Researcher: The target is a sulfotransferase domain-containing protein from Pseudomonadota, with the sequence MKIDSVKIFGERHTGTNALNLFLRENFELKFKYYEFLGWKHRLAPEKVEWMKHDTNNVLFIFLFRNPYTWLNSMYKEPYYHHYLKINDRSFEEFIKFSIEDYENSICLWNLKNDSYLRMSKEVKYSLNIRIEDFRLDQSKIHALIAEIMGIESAEFIAFTNYVNGRGIEITKDIDKSLTIPELTNSEINYINSFLSRSIMKEIGYDFL

The starting nanobody, numbered sequentially along its chain, is EVQLVESGGGLVQAGGSLRLSCVASGITIRGGLLAWYRQPPGNERDWVATIFGSSTYYADSVKGRFTVSRDNAKNTLYLQMNSLEPEDTATYYCWDDDGDIWGQGTLVTVSS

Predicted structure:
């Protein structure tokens, strides 16, 4: 078996914690964290950086989330950006607010996910997962990973205990949070004016 | 303001024990993924241990000697280090995965 370790990349609110727990229940893998190519929510490293590391036995998994549900999730749980007073703003104000040196959260979504898509095509072993597909059909994702690892017969253990980045269980709310929220025409027009059409198409998300 | 502050480092004889603390402020660490890293003199940061929920994970070099734990009431992460070896000499950092937040480190020196 050539693959013995995993590195997960994905933006905040894409289910990286749930995937981590799922993998631990289903596979014998060494988990790579900050010490291997930095933070899981960073822009994916460029080839000149990641080629300095031994990646030959690493499965890279990249997590994606529908941008409309992702924006709503970031608005409701802005992590450490509460000190920037994001919570004092309406959703329409939030999507226009600059964040982490990005013009807005939509630009952040575009650039993070573009970096993940680029790296996924360059590394030896990779798998792209949408959180929506992970929620709906974990056995298919399990089978894909087992195939990549060369495991002929692997027991599938479903994962149902979703947690947010602070370790708080959100299992009962996950289906609601993955449902596209009611948005005004003004909000949709703004979001769509920034969303990358090529990134949306490549990941397989539809515009509203 | 979000901070992680390590303490408990110092000079210890080989075979000895130390307990490191990492006090969090501005965030709750309950149930989240947190880790200890160490940077030996003149070297890069190495992963030591991770806690995520109630589960703990360890680098092979410290397995059986080190124990990571969390006290939610004190919002504090701990690293219990037993059977210390000179190779454990390093600056130890705590790290919060959720925010990519580092403490400033606490120095551990293990003398032979």
């Amino acid at each position: 078996m050539k693959i013995d370790s995993v590195k997960i990349f994905g933006e905040r609110h894409t289910g990286t914690n749930a995937l981590n727990l799922f993998l631990r229940e289903n596979f014998e893998l060494k988990f790579k964290y900050y010490e291997f190519l930095g933070w899981k929510h960073r822009l994916a490293p460029e080839k000149v950086e990641w080629m300095k590391h031994d990646t030959n036995n690493v499965l890279f998994i990249f997590l994606f989330r529908n941008p409309y549900t992702w924006l709503n999730s970031m608005y409701k749980e802005p992590y450490y950006h509460h000190y920037l007073k994001i919570n004092d703003r309406s959703f329409e104000e939030f999507i226009k607010f600059s964040i982490e040196d990005y013009e807005n959260s939509i630009c952040l979504w575009n650039l993070k996910n573009d970096s993940y898509l680029r790296m996924s095509k360059e590394v030896k072993y990779s798998l792209n997962i949408r959180i929506e597909d992970f929620r709906l059909d974990q056995s298919k994702i399990h089978a894909l990973i087992a195939e990549i690892m060369g495991i002929e017969s692997a027991e599938f253990i479903a994962f149902t205990n979703y947690v947010n980045g602070r370790g708080i269980e959100i299992t009962k709310d996950i289906d609601k949070s993955l449902t596209i929220p009611e948005l005004t025409n003004s909000e949709i027009n703004y979001i769509n004016s920034f969303l990358s059409r090529s990134i949306m198409k490549e990941i397989g998300y539809d515009f509203l | 303001e979000v901070q992680l502050v390590e303490s408990g480092g110092g000079l210890v004889q080989a075979g000895g024990s130390l307990r490191l603390s990492c006090v969090a402020s501005g965030i709750t660490i309950r149930g989240g993924l947190l880790a200890w890293y160490r940077q030996p003199p003149g070297n890069e940061r190495d992963w030591v241990a991770t806690i995520f929920g109630s589960s703990t994970y360890y680098a092979d070099s410290v397995k059986g000697r080190f124990t990571v734990s969390r006290d939610n009431a004190k919002n504090t992460l701990y690293l219990q280090m037993n059977s210390l070896e000179p190779e454990d000499t390093a600056t130890y950092y705590c790290w919060d995965d959720d925010g990519d937040i580092w403490g400033q480190g606490t120095l551990v020196t293990v003398s032979s």

Modeller: All structures and binding effects here are model predictions, so experiments might show something different.

Researcher: Would the F52L/D96M mutant bind the target less well than the starting design?

Modeller: Yes, it is predicted to bind far less well, so the starting design remains the parent. There, F52 in CDR2 rests against the target's helical residues N17, N20 and L21, while D96 in CDR3 hydrogen-bonds to the target's Y80. Leucine keeps a hydrophobic side chain, but methionine cannot reproduce aspartate's polar bonding. The mutant cannot be placed reliably on the target, and neither replacement can be blamed individually.

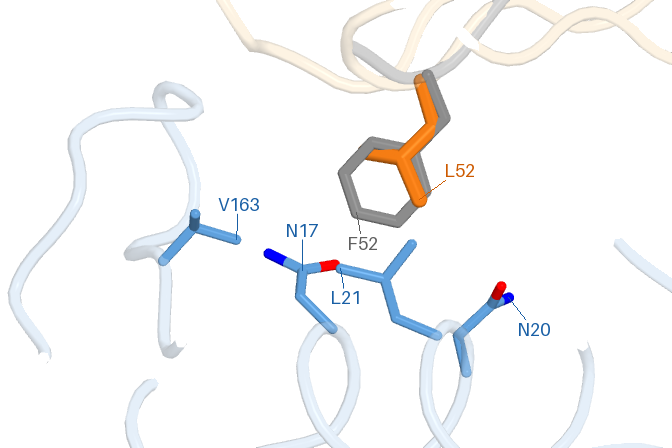
F52L near target N17, N20, L21 and V163, laid onto the parent's pose, with the old side chain gray, the new one orange and target residues blue. Only one of the repeated predictions is pictured each time, with dashes for its possible hydrogen bonds; the text follows the consensus of the predictions, so the two can differ.

Researcher: Would the D97P mutant outcompete the parent for the target?

Modeller: No, it is predicted to lose badly, and the parent stays. D97 in CDR3 forms a salt bridge with the target's K40 and a backbone hydrogen bond to its W39. Proline has no charge or backbone NH, and it restricts the loop's shape. Any of these could explain why no reliable binding pose emerges.

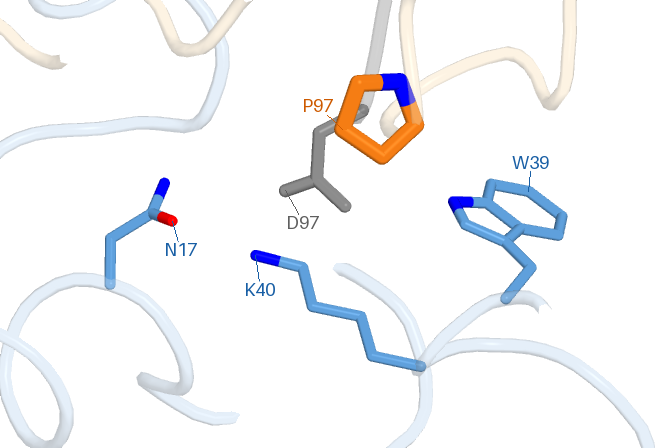
D97P laid onto the parent's pose, with target N17, W39 and K40.

Researcher: How would you characterise the impact of G32F/I101V on the bound state?

Modeller: The modelled bound state is destabilised, so both are dropped. G32 in CDR1 only grazes the target's G165–G167 loop, whereas phenylalanine lies against target N17, V163, G165 and G167 and makes a backbone hydrogen bond with G165. In CDR3, the shorter valine loses I101's contact with target Y80. That loss may outweigh the gains, or the ring may strain CDR1.

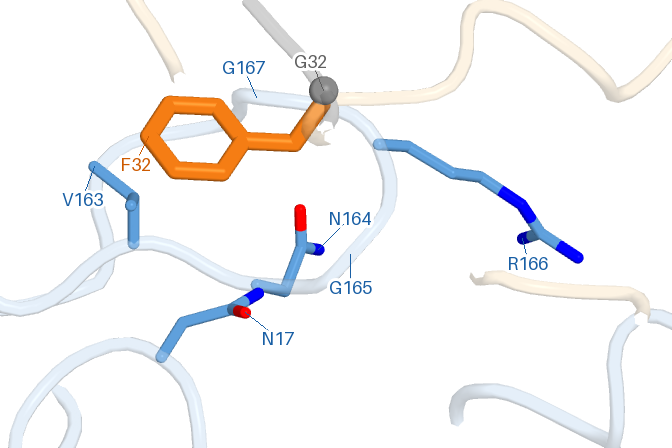
G32F with target N17 and the V163–G167 loop.

Researcher: So if I introduce G53A/S54D, does binding go down?

Modeller: No, predicted binding goes up, and this mutant becomes the parent. Neither CDR2 position touches the target consistently before or after, so direct contacts don't explain the gain. Alanine may reduce the loop's flexibility, and aspartate may suit nearby positive charge, but both ideas are conjecture.

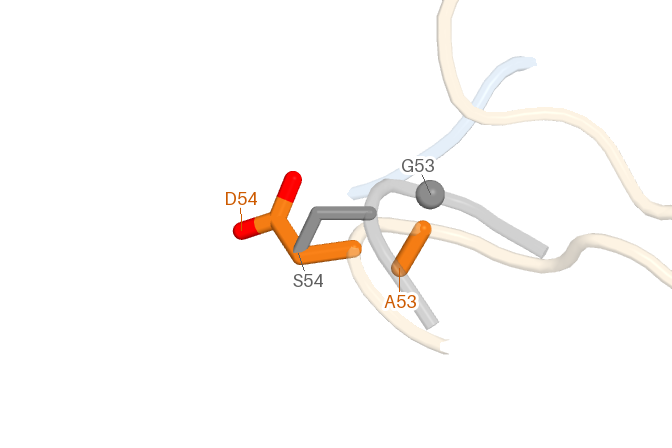
G53A/S54D, with no target residue close enough to be drawn.

Researcher: How would L33F/D100G change the interaction with the target?

Modeller: It is predicted to strengthen it, so both are carried forward. In CDR1, phenylalanine keeps leucine's contact with the target's Y33, now pairing aromatic rings. In CDR3, D100 leans on target W39, while glycine merely brushes W39 and Y80.

The pose also shifts. Binder D98 gains a hydrogen bond to target N17 and a salt bridge with K40, and binder W95 trades target Y33 for W39. Binder T28 and D96 lose their bonds to target R166. The new arrangement may fit better, though neither replacement can take the credit alone.

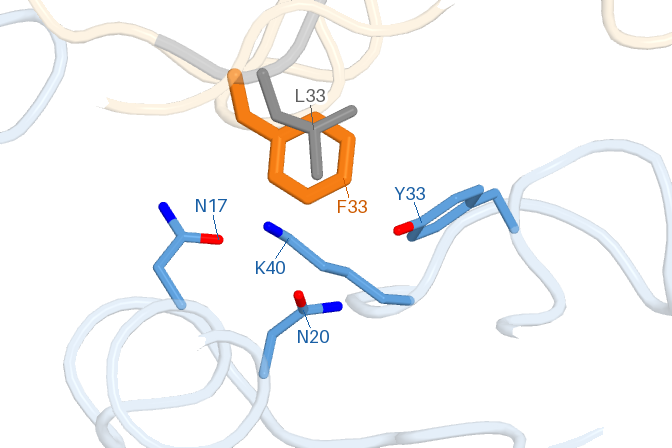
L33F with target N17, N20, Y33 and K40.

Researcher: Is G31S/W95V an upgrade?

Modeller: No, it is a predicted downgrade, and the parent stands. G31 in CDR1 skims target V163 and N164, while serine hydrogen-bonds to the backbone of target G167. In CDR3, valine loses the contacts W95 makes with the target's Y34 and W39. The binder shifts, adding contacts with target R166 and N17, but its framework Y37 lets go of target Y34 and E35. The large ring at 95 plausibly helps seat this face of the nanobody.

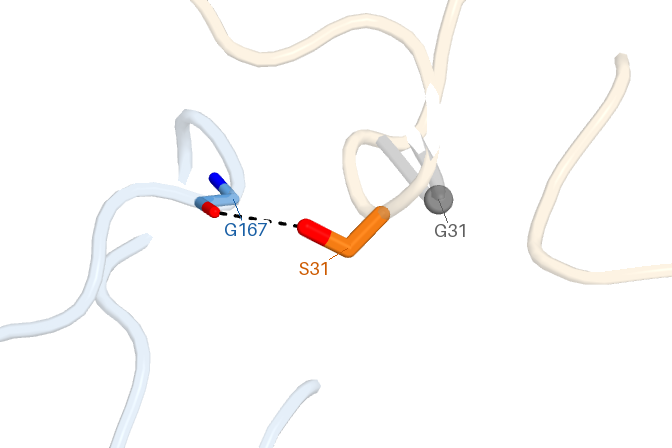
G31S and target G167, with the parent laid onto the new pose.

Researcher: Would F33W/G99E bind less well than the parent?

Modeller: Yes, less well in the prediction, so neither is kept. Tryptophan at CDR1 position 33 retains target Y33, reaches N17 and N20, and hydrogen-bonds to N17. G99 in CDR3 has a backbone hydrogen bond to target Y80, which glutamate exchanges for contact with Y79 and a salt bridge with R166. Binder F52 also loses target N20, perhaps crowded out by the tryptophan. The new contacts apparently don't make up for what they displace.

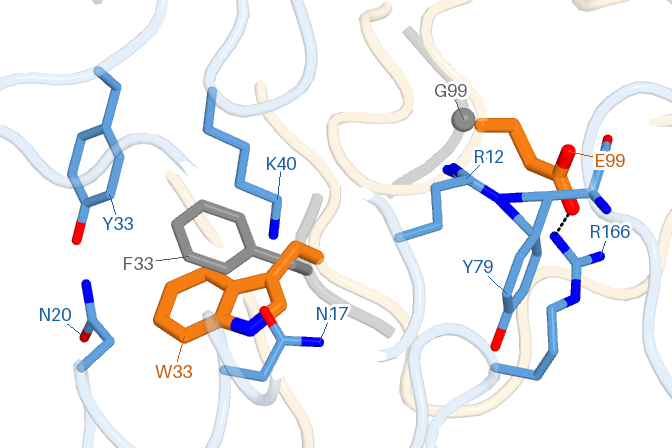
F33W/G99E with target R12, N17, N20, Y33, K40, Y79 and R166.

Researcher: Would D98Y/G99R outcompete the parent?

Modeller: No, it is expected to lose by a wide margin, leaving the parent in place. Tyrosine lies against target Y79 and G165 but gives up D98's hydrogen bond to target N17 and salt bridge with K40. Arginine touches target Y80 without glycine's backbone bond. Together they make this part of CDR3 bulkier and more positive, probably a poor match for the target's K40 and R166.

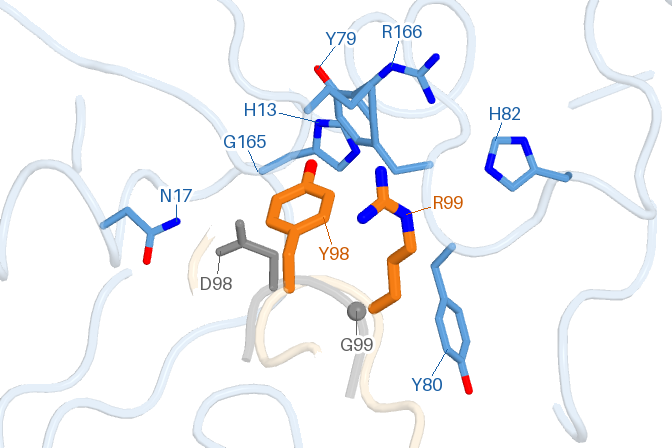
D98Y/G99R with target H13, N17, Y79, Y80, H82, G165 and R166.

Researcher: What impact does G99N have on the bound state?

Modeller: The computed bound state is about as stable as before, so the parent keeps G99. Asparagine rests on target Y80 in place of the backbone hydrogen bond, and binder I101 loses its contact with that tyrosine. The exchange looks even, suggesting that neither glycine nor its bond is essential here.

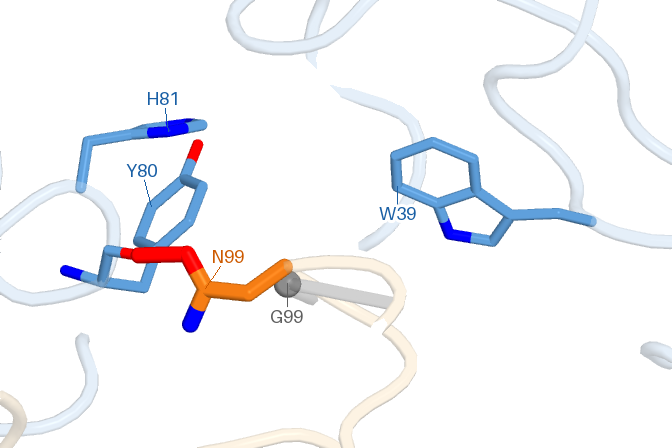
G99N with target W39, Y80 and H81.

Researcher: If I introduce F52L by itself, does binding go down?

Modeller: No, it goes up in the model, and this is the new parent. Leucine touches the same target residues as phenylalanine, N17, N20 and L21, so the contacts alone don't explain the gain. A smaller, nonplanar side chain may fit that helix more comfortably. This points toward D96M, or the combination, as the trouble in the first mutant, although the parent has changed since then.

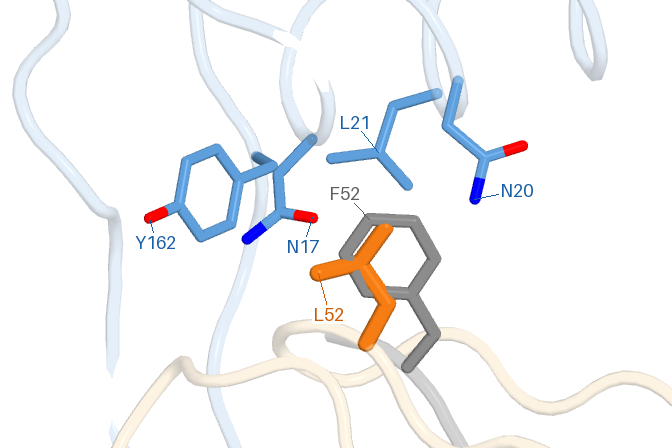
F52L with target N17, N20, L21 and Y162.

Researcher: How would Y57K change the interaction?

Modeller: It likely wouldn't change its predicted strength, and Y57 stays. Both side chains lie against the target's R24 from CDR2, although lysine brings a like charge. Elsewhere, binder I27 meets target Y80, binder T50 meets target Y33, and binder S55 gains a backbone hydrogen bond to R24. These may offset any repulsion, and the ring at 57 seems dispensable.

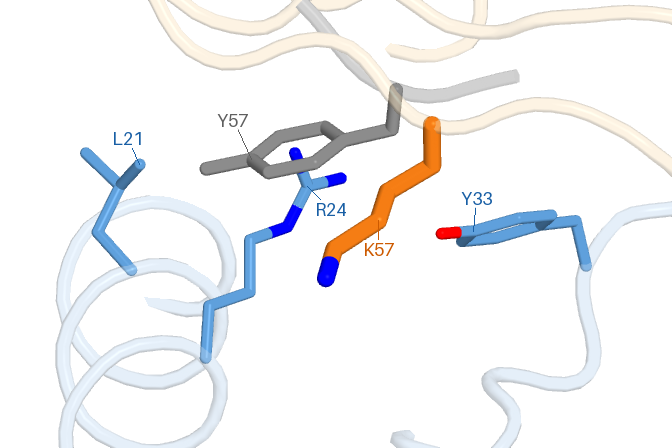
Y57K with target L21, R24 and Y33.

Researcher: Is W95T/D97L an upgrade?

Modeller: No, it is a large predicted downgrade and is discarded. Threonine, like valine earlier, fails to hold the target's Y34 and W39. Leucine keeps the backbone bond to W39 and touches target Y33, but cannot form D97's salt bridge with K40. New contacts from binder I27, F33 and D96 evidently don't compensate for removing both an aromatic anchor and a charge pair from CDR3.

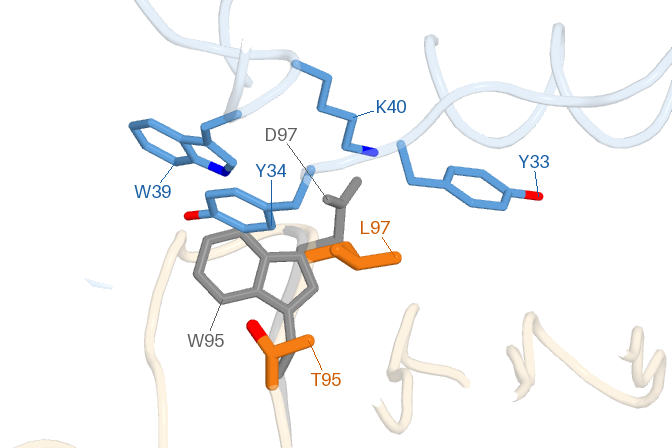
W95T/D97L with target Y33, Y34, W39 and K40.

Researcher: Would S55N/G99D bind less well than the parent?

Modeller: No, it is predicted to bind about as well, and the parent is retained. Asparagine in CDR2 makes fuller contact with target L21 than serine does, while binder A53 loses a contact it has by now with target Y162. In this parent G99 only grazes target W39 and Y80, and aspartate is similarly peripheral, also brushing Y79. Position 99 again seems to tolerate a modest polar side chain.

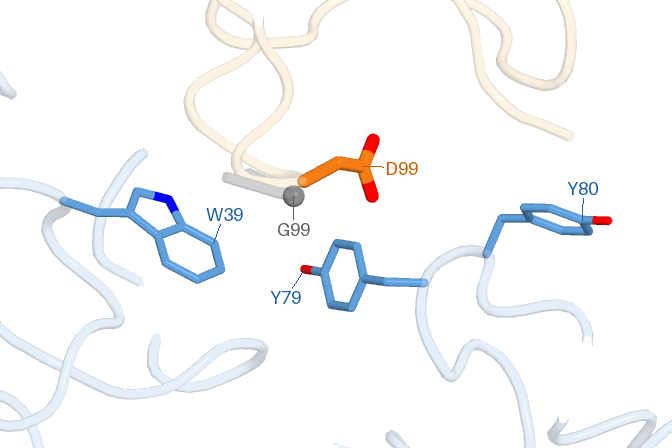
G99D with target W39, Y79 and Y80.

Researcher: Would D54Y outcompete the parent?

Modeller: No, it is predicted to fall far behind, so D54 stays. Although it had no steady contact when introduced, this CDR2 aspartate now sits against target N164 and hydrogen-bonds to the backbone of G165. With tyrosine, no dependable pose is found. The target loop probably accommodates a short polar group much better than a bulky ring.

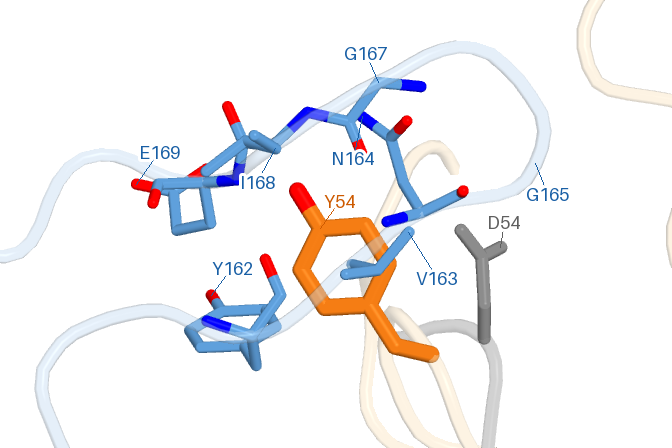
D54Y laid onto the parent's pose, with target Y162–G165 and G167–E169.

Researcher: How would you characterise the impact of D97F/I101V?

Modeller: The predicted bound state is strongly destabilised, and neither is adopted. Phenylalanine touches target Y79, abandoning D97's bonds to W39 and K40, and valine again fails to hold target Y80. The pose shifts, with framework Y37 losing target Y34 and E35, and framework W47 losing target Y33. Every mutant lacking D97 fares much worse, consistent with an important salt bridge, though only proline is tested alone.

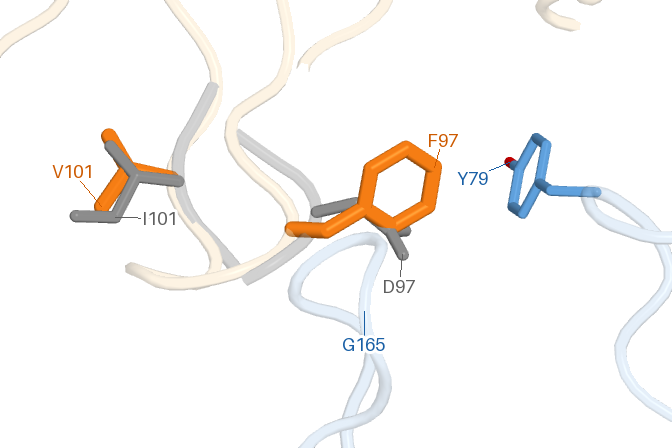
D97F/I101V with target Y79 and G165, the parent laid onto the new pose.

Researcher: So if I introduce R30A/S55K, does binding go down?

Modeller: No, predicted binding holds steady, and the parent is unchanged. R30 in CDR1 sits near the target's similarly charged R166, and alanine removes that pairing without making a lasting contact. Lysine in CDR2 settles against target L21, which serine only skims. Either the repulsion costs little or the two replacements cancel.

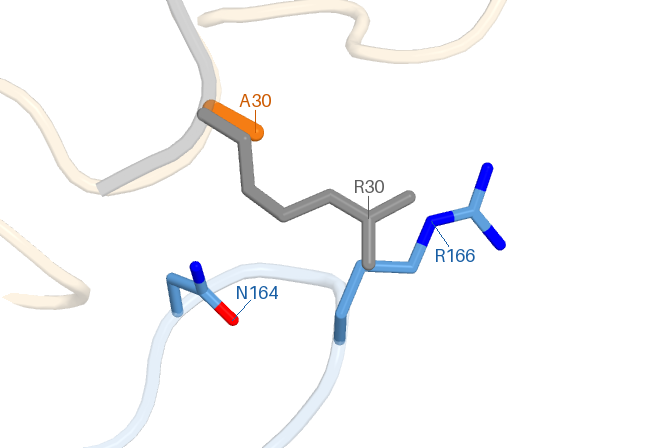
R30A with target N164 and R166.

Researcher: Which design comes out best overall?

Modeller: The one carrying L33F/F52L/G53A/S54D/D100G. It is predicted to bind far better than the start, with a confidently modelled interface, and its sequence is EVQLVESGGGLVQAGGSLRLSCVASGITIRGGFLAWYRQPPGNERDWVATILADSTYYADSVKGRFTVSRDNAKNTLYLQMNSLEPEDTATYYCWDDDGGIWGQGTLVTVSS

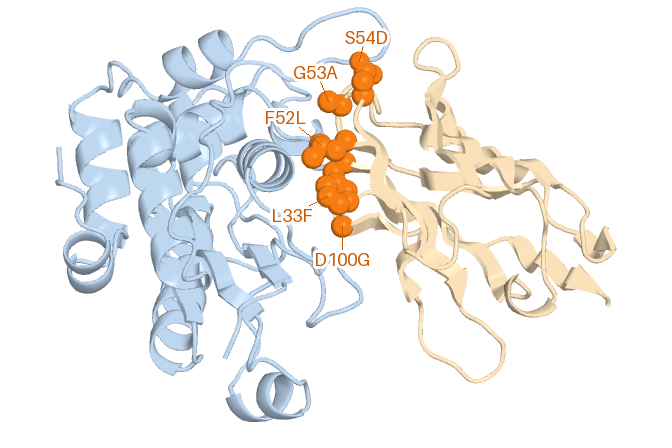
The final complex, with the target pale blue, the binder pale orange and side chains that differ from the start as orange spheres.

Researcher: What does this target want from a binder?

Modeller: The predictions favor acidic side chains at binder positions 97 and 98 facing target K40, with hydrogen bonds to target W39 and N17. They also favor aromatic cover for the target's Y33–W39 stretch, supplied by binder F33, W95 and framework Y37, W47 and W102, with Y37 also hydrogen-bonding to target E35. In CDR2, leucine at 52 suits the target helix bearing N17, N20 and L21, and a short polar residue, aspartate at 54, suits target N164 and G165. Binder I101 is worth keeping against target Y80, though its replacement is never tested alone.

Binder positions 30, 55 and 57 appear tolerant, as does 99 for small polar residues. The predictions argue against proline at 97 and tyrosine at 54. Less directly, from paired replacements, they discourage shrinking W95, making 97 or 98 hydrophobic, and adding bulk at 32 or beyond phenylalanine at 33. Extra contacts alone do not reliably improve predicted binding, especially when existing ones are lost.